Researcher: The target is BolA, a cell division protein from a gammaproteobacterium: MKDEIVTALKTAFPDANIDLELSGNRAELAIVSSAFAGLARVRRQQAVYACIQQFIADGSLHAVTMRVLTPDEARAG
The starting binder is a 114-residue nanobody: QVQLVESGGGLVQAEGSLRLSCLVSGDGFSISILGWYRQAPGKQREFVARILGRRNIYYADSVRGRFTISKDNSKKTLYLQMGSLQPEDTAVYYCRLVDDGDYWGQGTQVTVSS

Structure prediction before any mutation:
């Protein structure tokens, strides 16, 4: 399941640096992508959710906590 | 609410090694930006190292090659392995966590004697 989730995210965000930790049906996700530039946090989160919606819909994931940053934001801290 | 507690500071001779730990209570450890900063007497607090996830790691030029930042998500603990210590590394070292908030520990003193 983890590999499938990462593959879905890489397909949508090919430049992304992805850190995913799964605990049962809960996920903690850090994703760094230039694609988020110019997007508000909510829009970034919506774009990420769209990529993994299939896993939420079939019950594989129940809760996803995410940090969605551009490379510049990740560098600045 | 997030609380950070540093430990592992102390007195060490030049060229020695020391490992700092930062125990984090609260949620969000695995996906937060975590870092180490330091402040020497009479100087401004300066960046030392930062980690996001497992792969986004950044160091100040003055410590690159000598210090290693790491973390253990299961223990909610951030580490700083300090090697080849010099007297100019003497400072109070602070742990920092950034998510929606910005949290600092109280600091741990590192003193490097010549």
């Amino acid at each position: 399941m983890k590999d499938e989730i990462v593959t879905a995210l890489k397909t949508a965000f090919p430049d992304a640096n992805i850190d995913l930790e799964l605990s049962g049906n809960r996920a903690e996700l850090a994703i760094v992508s230039s694609a988020f530039a110019g997007l508000a946090r909510v829009r970034r989160q919506q774009a990420v959710y769209a990529c993994i919606q299939q896993f939420i819909a079939d019950g594989s994931l129940h809760a996803v906590t995410m940090r969605v940053l551009t490379p510049d934001e990740a560098r600045a801290g | 609410q997030v609380q950070l507690v540093e430990s592992g500071g102390g007195l060490v001779q030049a060229e020695g090694s020391l490992r700092l730990s930062c125990l984090v209570s609260g949620d969000g450890f695995s996906i937060s930006i975590l870092g180490w900063y330091r402040q020497a007497p009479g100087k401004q607090r300066e960046f030392v190292a930062r980690i996001l996830g497992r792969r986004n790691i950044y160091y100040a030029d003055s410590v690159r090659g000598r210090f290693t930042i790491s973390k253990d998500n299961s223990k909610k603990t951030l580490y700083l392995q300090m090697g080849s210590l010099q007297p100019e590394d003497t400072a109070v070292y602070y742990c920092r966590l950034v998510d929606d908030g910005d949290y600092w520990g109280q600091g741990t003193q590192v003193t490097v004697s010549s």
Where on the target does it sit?

Modeller: On a face built mostly from strands, with target residues N17 to E21, E28 to V32 and T65 to L69, plus the end of the chain, A74 to G77. The binder's CDR1 brings I31 against the target's E28, L29, A30, T65 and M66, while S30 hydrogen-bonds to E28. In CDR2, R50 and Y58 reach the target's chain end, and R54 and N56 reach its E21 and N17. In CDR3, D100 pairs with the target's R41 and R67. Numbers simply run along each chain. The structures are computed, and every verdict on binding is a prediction drawn from a modelled interface, not a measurement.

Researcher: The first candidate carries two mutations in CDR2, L to V at position 52 and R to Q at position 55. L52 packs against the target's A30, and R55 only grazes its I18 and D19. Tell me plainly whether the pair helps or harms the binder's binding.

Modeller: It helps, by prediction, and both mutations join the working design. V52 now rests on the target's A74, and the Q55 side chain hydrogen-bonds to the backbone of I18. A neutral, polar side chain probably suits that spot, but the two changes came together, so neither can take the credit.

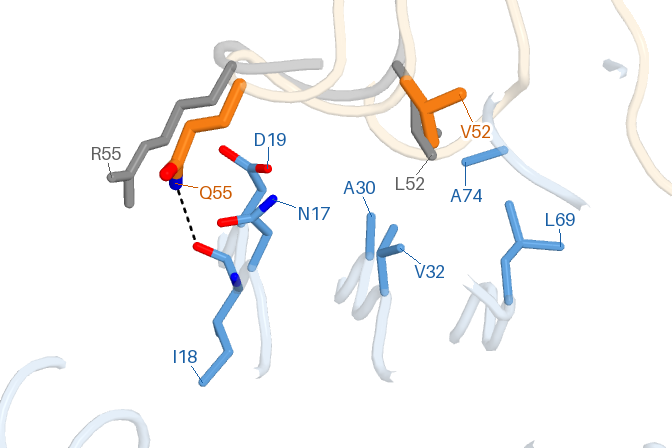
L52V and R55Q, with the old side chains in gray, the new ones in orange, and target residues N17, I18, D19, A30, V32, L69 and A74 in blue. Here and below, any dashes link polar atoms that lie close in one sampled model; the description keeps to bonds found in a majority of the models.

Researcher: Next is G to R at position 28, in CDR1. G28 has only slight contact with the target's E28. Does this variant bind the target less well than the working design?

Modeller: No, it is predicted to bind about as well, so G28 stays. R28 packs on the target's T65 but brings its positive charge close to the target's R67. The new contact and the repulsion may roughly cancel.

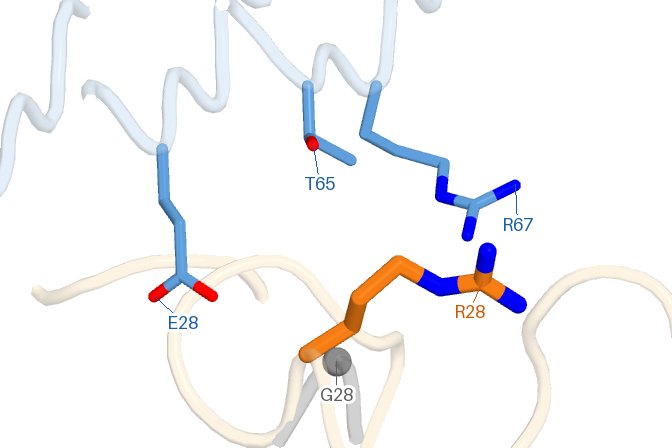
G28R beside target residues E28, T65 and R67.

Researcher: Now D to G at position 99, in CDR3, where D99 lightly touches the target's R67. I'm curious whether it leaves the target bound more firmly than the working design does.

Modeller: Yes, more firmly, according to the prediction, and G99 is carried forward. The contacts don't explain it. G99 still just touches R67, while I31 loses its packing on R67 and D100 loses its salt bridge with the target's R41.

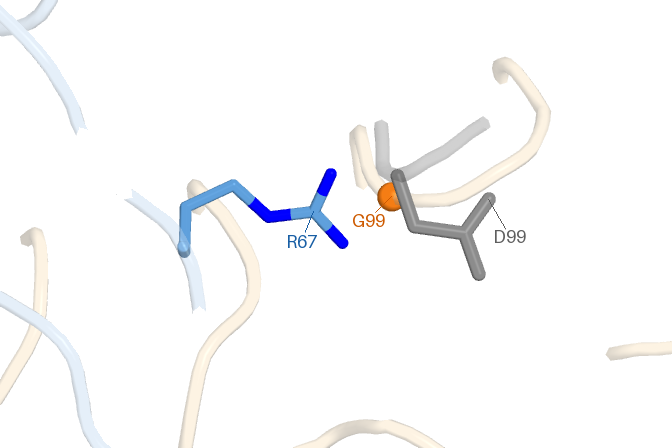
D99G beside target residue R67.

Researcher: At position 50, in CDR2, the candidate has R to V. The R50 side chain hydrogen-bonds to the backbone of the target's R75 and A76 and packs on G77. Can the variant out-bind the working design?

Modeller: No, it falls far short in the predictions, and R50 stays. The model gives no placement of this variant reliable enough to read contacts from. The likely reason is that valine's side chain cannot form hydrogen bonds, so R50's polar hold on the chain end is gone.

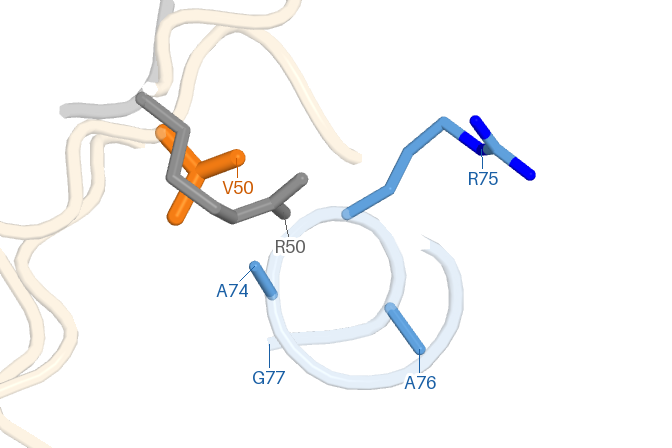
R50V beside target residues A74, R75, A76 and G77.

Researcher: Y to P at position 58 is also in CDR2. Y58 packs on the target's A74 and R75. Hypothetically, would this make the binder worse at binding the target or better?

Modeller: Much worse, as modelled, so Y58 stays. The binder settles in a different pose, with P58 against the target's E28 instead. Proline has no aromatic ring to lay on A74 and R75, which probably matters here.

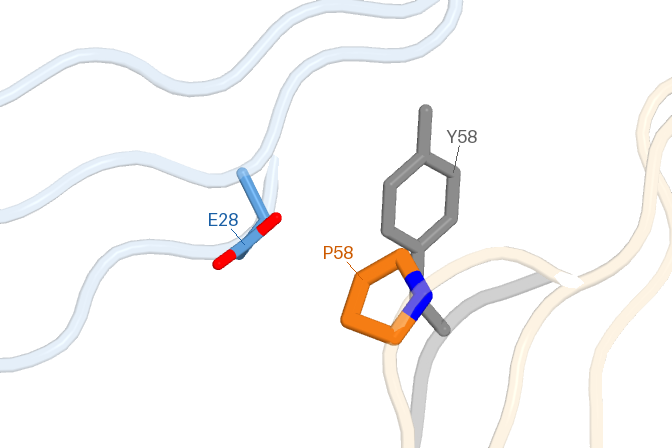
Y58P near target residue E28, with the old binder laid onto the new pose.

Researcher: The next candidate pairs R to V at position 54, in CDR2, with D to Q at position 100, in CDR3. R54 forms a salt bridge with the target's E21, hydrogen-bonds to D19 through its own backbone, and sits near the like-charged K2. D100 now only skims the target's R67. Good or bad for binding?

Modeller: Bad, the prediction says, and neither mutation is kept. V54 keeps the backbone bond to D19 but has no charge to offer E21. Q100 touches R67 as lightly as D100 did. With two changes at once, the loss can't be pinned on either.

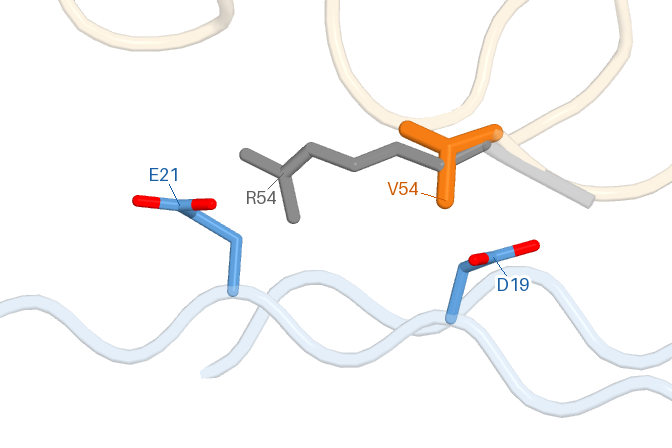
R54V beside target residues D19 and E21.

Researcher: Another pair, both in CDR2: R to N at position 54 and Y to R at position 58. The old residues are the same R54, bridged to the target's E21, and Y58, resting on A74 and R75. Tell me plainly whether the pair helps or harms binding.

Modeller: It harms it badly, in the model's estimate, and the working design stands. No trustworthy pose comes out, so there are no new contacts to describe. R58 would put a positive charge where Y58 meets the target's R75, a plausible part of the trouble, though the pair doesn't separate the two effects.

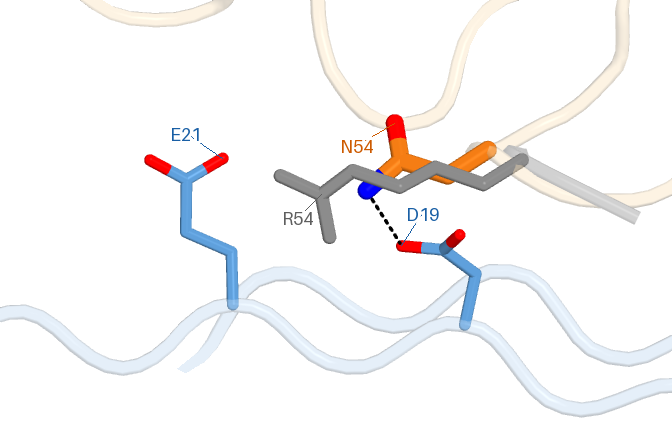
R54N beside target residues D19 and E21.

Researcher: Back in CDR1, S to M at position 30. S30 hydrogen-bonds to the target's E28. Does the variant bind less well than the working design?

Modeller: No, just about as well, by prediction, and S30 remains. M30 gives up the hydrogen bond and packs on the target's D19, E21, E28 and L29, while neighbouring I31 loses its contact with A30. It looks like an even trade of polar contact for greasy contact.

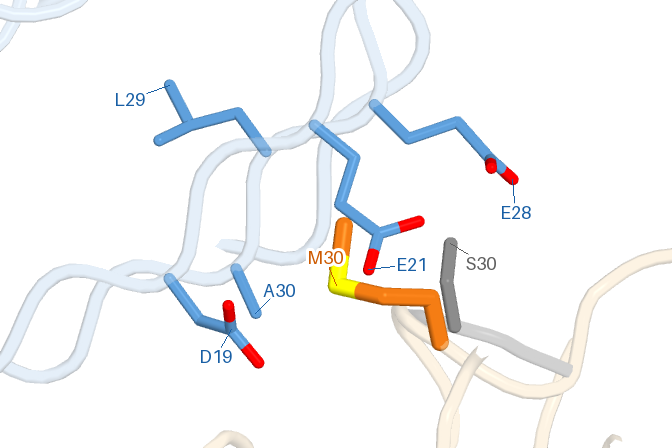
S30M beside target residues D19, E21, E28, L29 and A30.

Researcher: G to R at position 53 comes next, in the middle of CDR2. G53 has slight contact with the target's D19 and A30. Would this leave the target bound more firmly than the working design does?

Modeller: No, far less firmly, the prediction suggests, and G53 stays. Again there is no dependable pose. Glycine has no side chain, so a long arginine probably doesn't fit in so close to the target.

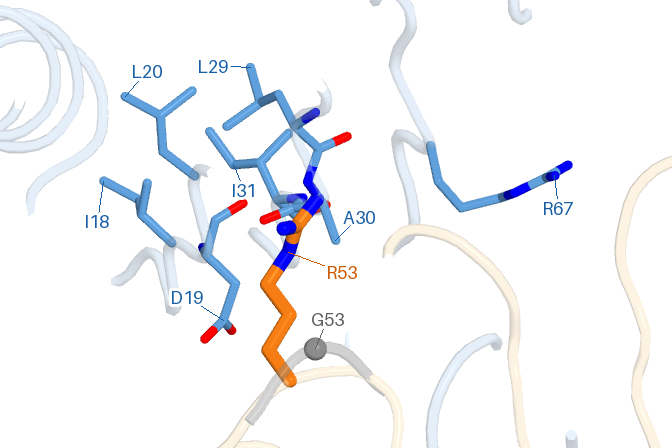
G53R, laid onto the earlier design's pose, near target residues I18, D19, L20, L29, A30, I31 and R67.

Researcher: Position 54 again, this time R to Y alone. R54 still has its salt bridge to the target's E21, its backbone bond to D19, and K2 nearby. Can this variant out-bind the working design?

Modeller: Yes, and by a wide margin in the predictions, so Y54 is carried forward. The salt bridge goes, the backbone bond to D19 stays, and I31 regains its packing on the target's R67. So the E21 salt bridge seems dispensable. An aromatic side chain may simply suit this spot, but the contacts don't account for so large a gain.

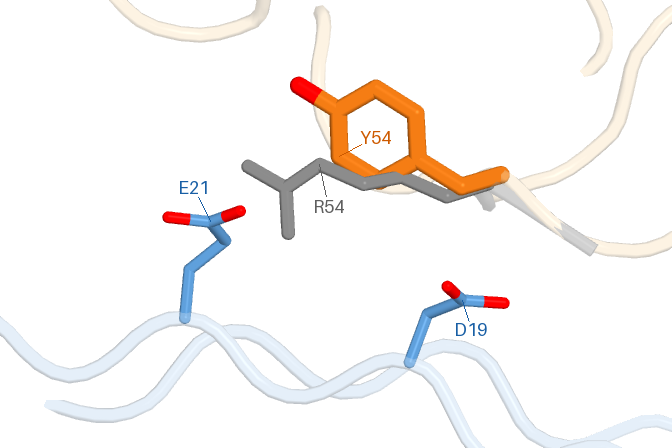
R54Y beside target residues D19 and E21.

Researcher: S to Y at position 30, where S30 hydrogen-bonds to the target's E28. Hypothetically, better or worse?

Modeller: Worse, as predicted, so S30 stays. Y30 makes plenty of contact: it packs on the target's D19, L20, E21 and E28, and its side chain hydrogen-bonds to the backbone of L20. But I31 comes off A30 and R67, and V52 comes off A74. The likely reason is bulk, with the large ring costing its neighbours their places.

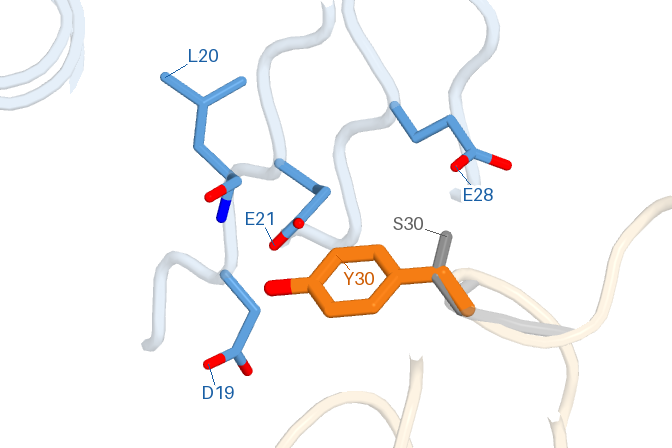
S30Y beside target residues D19, L20, E21 and E28.

Researcher: A pair now: S to H at position 30 and Q to F at position 55. S30 bonds to the target's E28. Q55 packs on N17, and its side chain hydrogen-bonds to the backbone of I18. Good or bad for binding?

Modeller: Bad, and heavily so by prediction; neither is kept. H30 packs on the target's E21, and F55 on D19. I31 loses A30 and R67, and the framework residue N73 loses its packing on E21. Phenylalanine's side chain can't replace the hydrogen bond Q55 made, which may contribute, but the two changes can't be told apart.

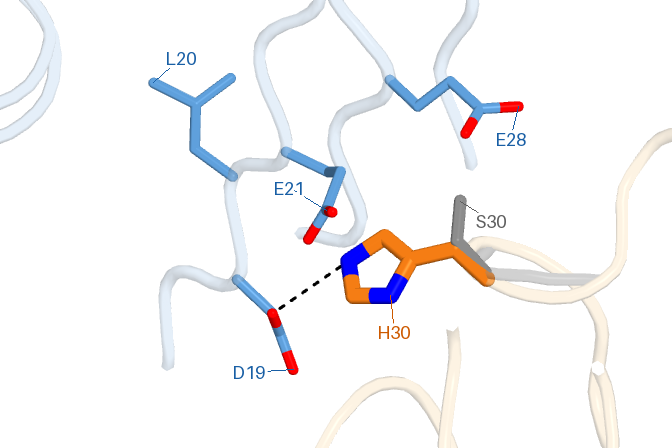
S30H beside target residues D19, L20, E21 and E28.

Researcher: N to D at position 56, in CDR2. N56 hydrogen-bonds to the target's N17 and packs on N17 and V32. Tell me plainly whether it helps or harms binding.

Modeller: It helps, the model predicts, and D56 joins the working design. D56 keeps every contact N56 had, and next to it Q55 gains a hydrogen bond to the target's D19. That extra bond is the only visible difference, so it may be the reason.

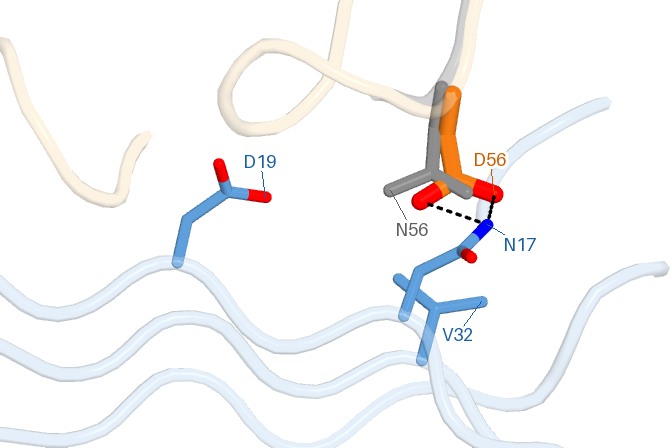
N56D beside target residues N17, D19 and V32.

Researcher: Y to E at position 58, where Y58 lies on the target's A74 and R75. Does this variant bind less well than the working design?

Modeller: Yes, far less well, by prediction, and Y58 stays. E58 still packs on R75 but leaves A74. Elsewhere I31 loses M66, R50 loses G77, and Q55 loses its new bond to D19. Even a charge opposite to R75's doesn't make up for the missing aromatic ring, it seems.

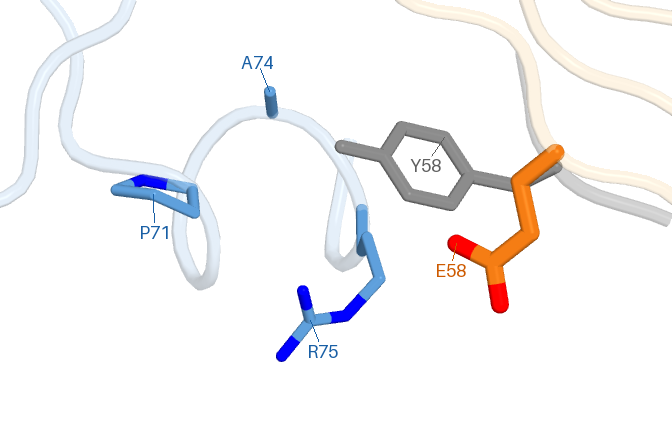
Y58E beside target residues P71, A74 and R75.

Researcher: I to S at position 31, the centre of CDR1. I31 packs on the target's E28, L29, A30, T65, M66 and R67. I'd like to know whether the change leaves the target bound more firmly than the working design does.

Modeller: No, less firmly, in the prediction, so I31 stays. S31 reaches only E28 and L29. The hydrogen bonds from S30 to E28, from Y54's backbone to D19 and from Q55 to I18 also disappear. A small polar side chain probably can't fill the space a greasy one did.

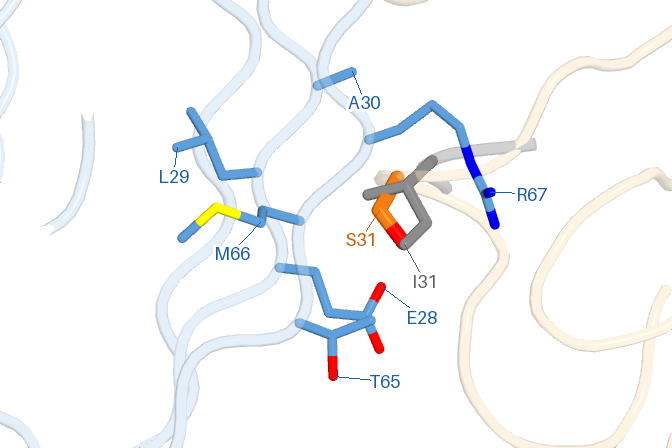
I31S beside target residues E28, L29, A30, T65, M66 and R67.

Researcher: G to S at position 53, where G53 just brushes the target's D19. Can it out-bind the working design?

Modeller: No, it is predicted to fall far short, and G53 stays. There are gains: S53 and Y54 pack on D19, and the framework's K71 forms a salt bridge with it. But I31 loses its packing on the target's M66 and R67, and Q55 loses I18. Even a small side chain seems to be too much here.

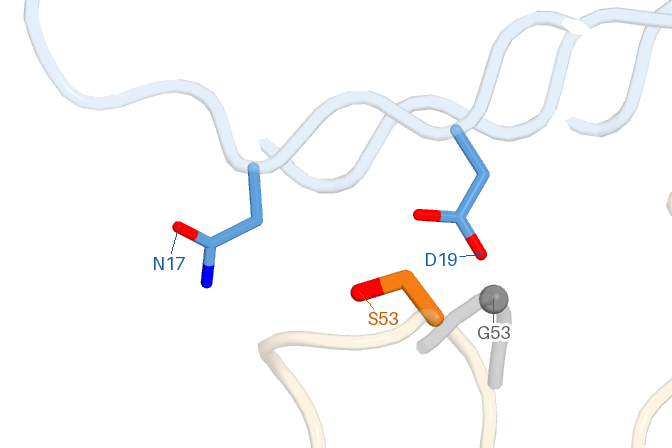
G53S beside target residues N17 and D19.

Researcher: And G to A at position 53, which adds just one methyl group where G53 brushes D19? Hypothetically, better or worse?

Modeller: Much worse, again by prediction, so glycine is retained. A53 packs on the target's N17, and K71 again pairs with D19, but I31 once more loses M66 and R67, and Y54 loses its backbone bond to D19. Size is the likely problem, since serine and arginine fail here too.

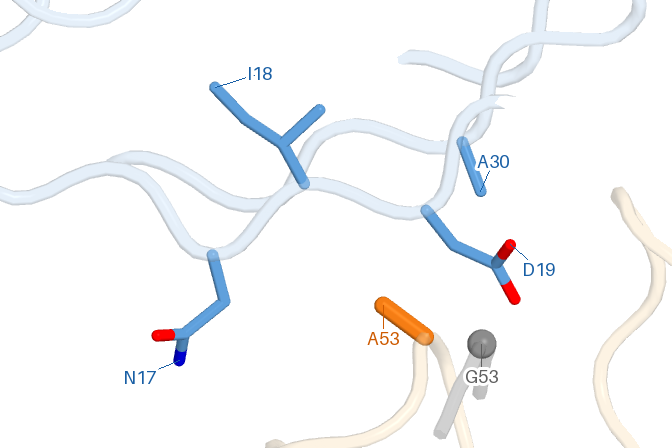
G53A beside target residues N17, I18, D19 and A30.

Researcher: Which design is the overall best, then?

Modeller: The one carrying L52V, R55Q, D99G, R54Y and N56D, predicted to bind far better than the start: QVQLVESGGGLVQAEGSLRLSCLVSGDGFSISILGWYRQAPGKQREFVARIVGYQDIYYADSVRGRFTISKDNSKKTLYLQMGSLQPEDTAVYYCRLVGDGDYWGQGTQVTVSS

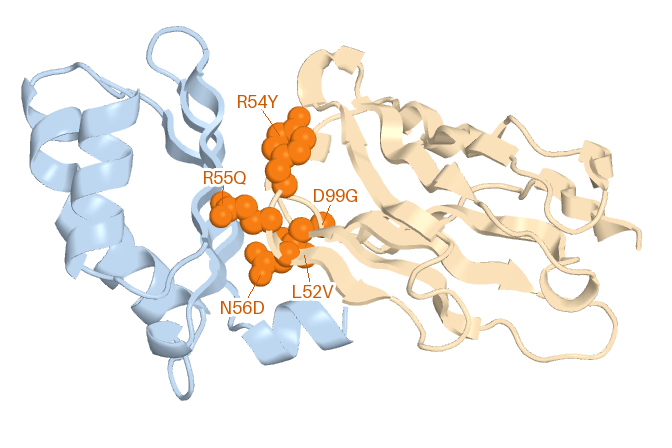
The whole final complex, with the target in pale blue, the binder in pale orange, and the side chains that differ from the start as orange spheres.

Researcher: So what does this target want from a binder?

Modeller: The predictions favor a greasy side chain at 31, to cover the target's L29, A30, T65 and M66. They favor an aromatic at 58 against A74 and R75, since proline and glutamate both fail there, as does arginine in a pair. At 50 they favor arginine, whose side chain can hydrogen-bond to the backbone at the chain end; valine can't.

At 53, keep glycine: arginine, serine and alanine are all predicted to be far worse. Tyrosine is the clear favorite at 54, ahead of arginine, while valine and asparagine were only seen in losing pairs. At 56, aspartate edges out asparagine while holding N17. Glutamine at 55 looks useful for its polar contacts with I18 and D19, though it was only ever changed alongside another residue.

At 30, small serine is enough: methionine ties and tyrosine loses. Glycine at 99 is favored without a clear reason, and D100, which pairs with R67 in the final model, was only tested in a pair. Above all, avoid bulk at 30 and any side chain at 53, and don't judge a mutation by the contacts it adds. Several losing candidates gained contacts of their own while I31 lost some of its packing.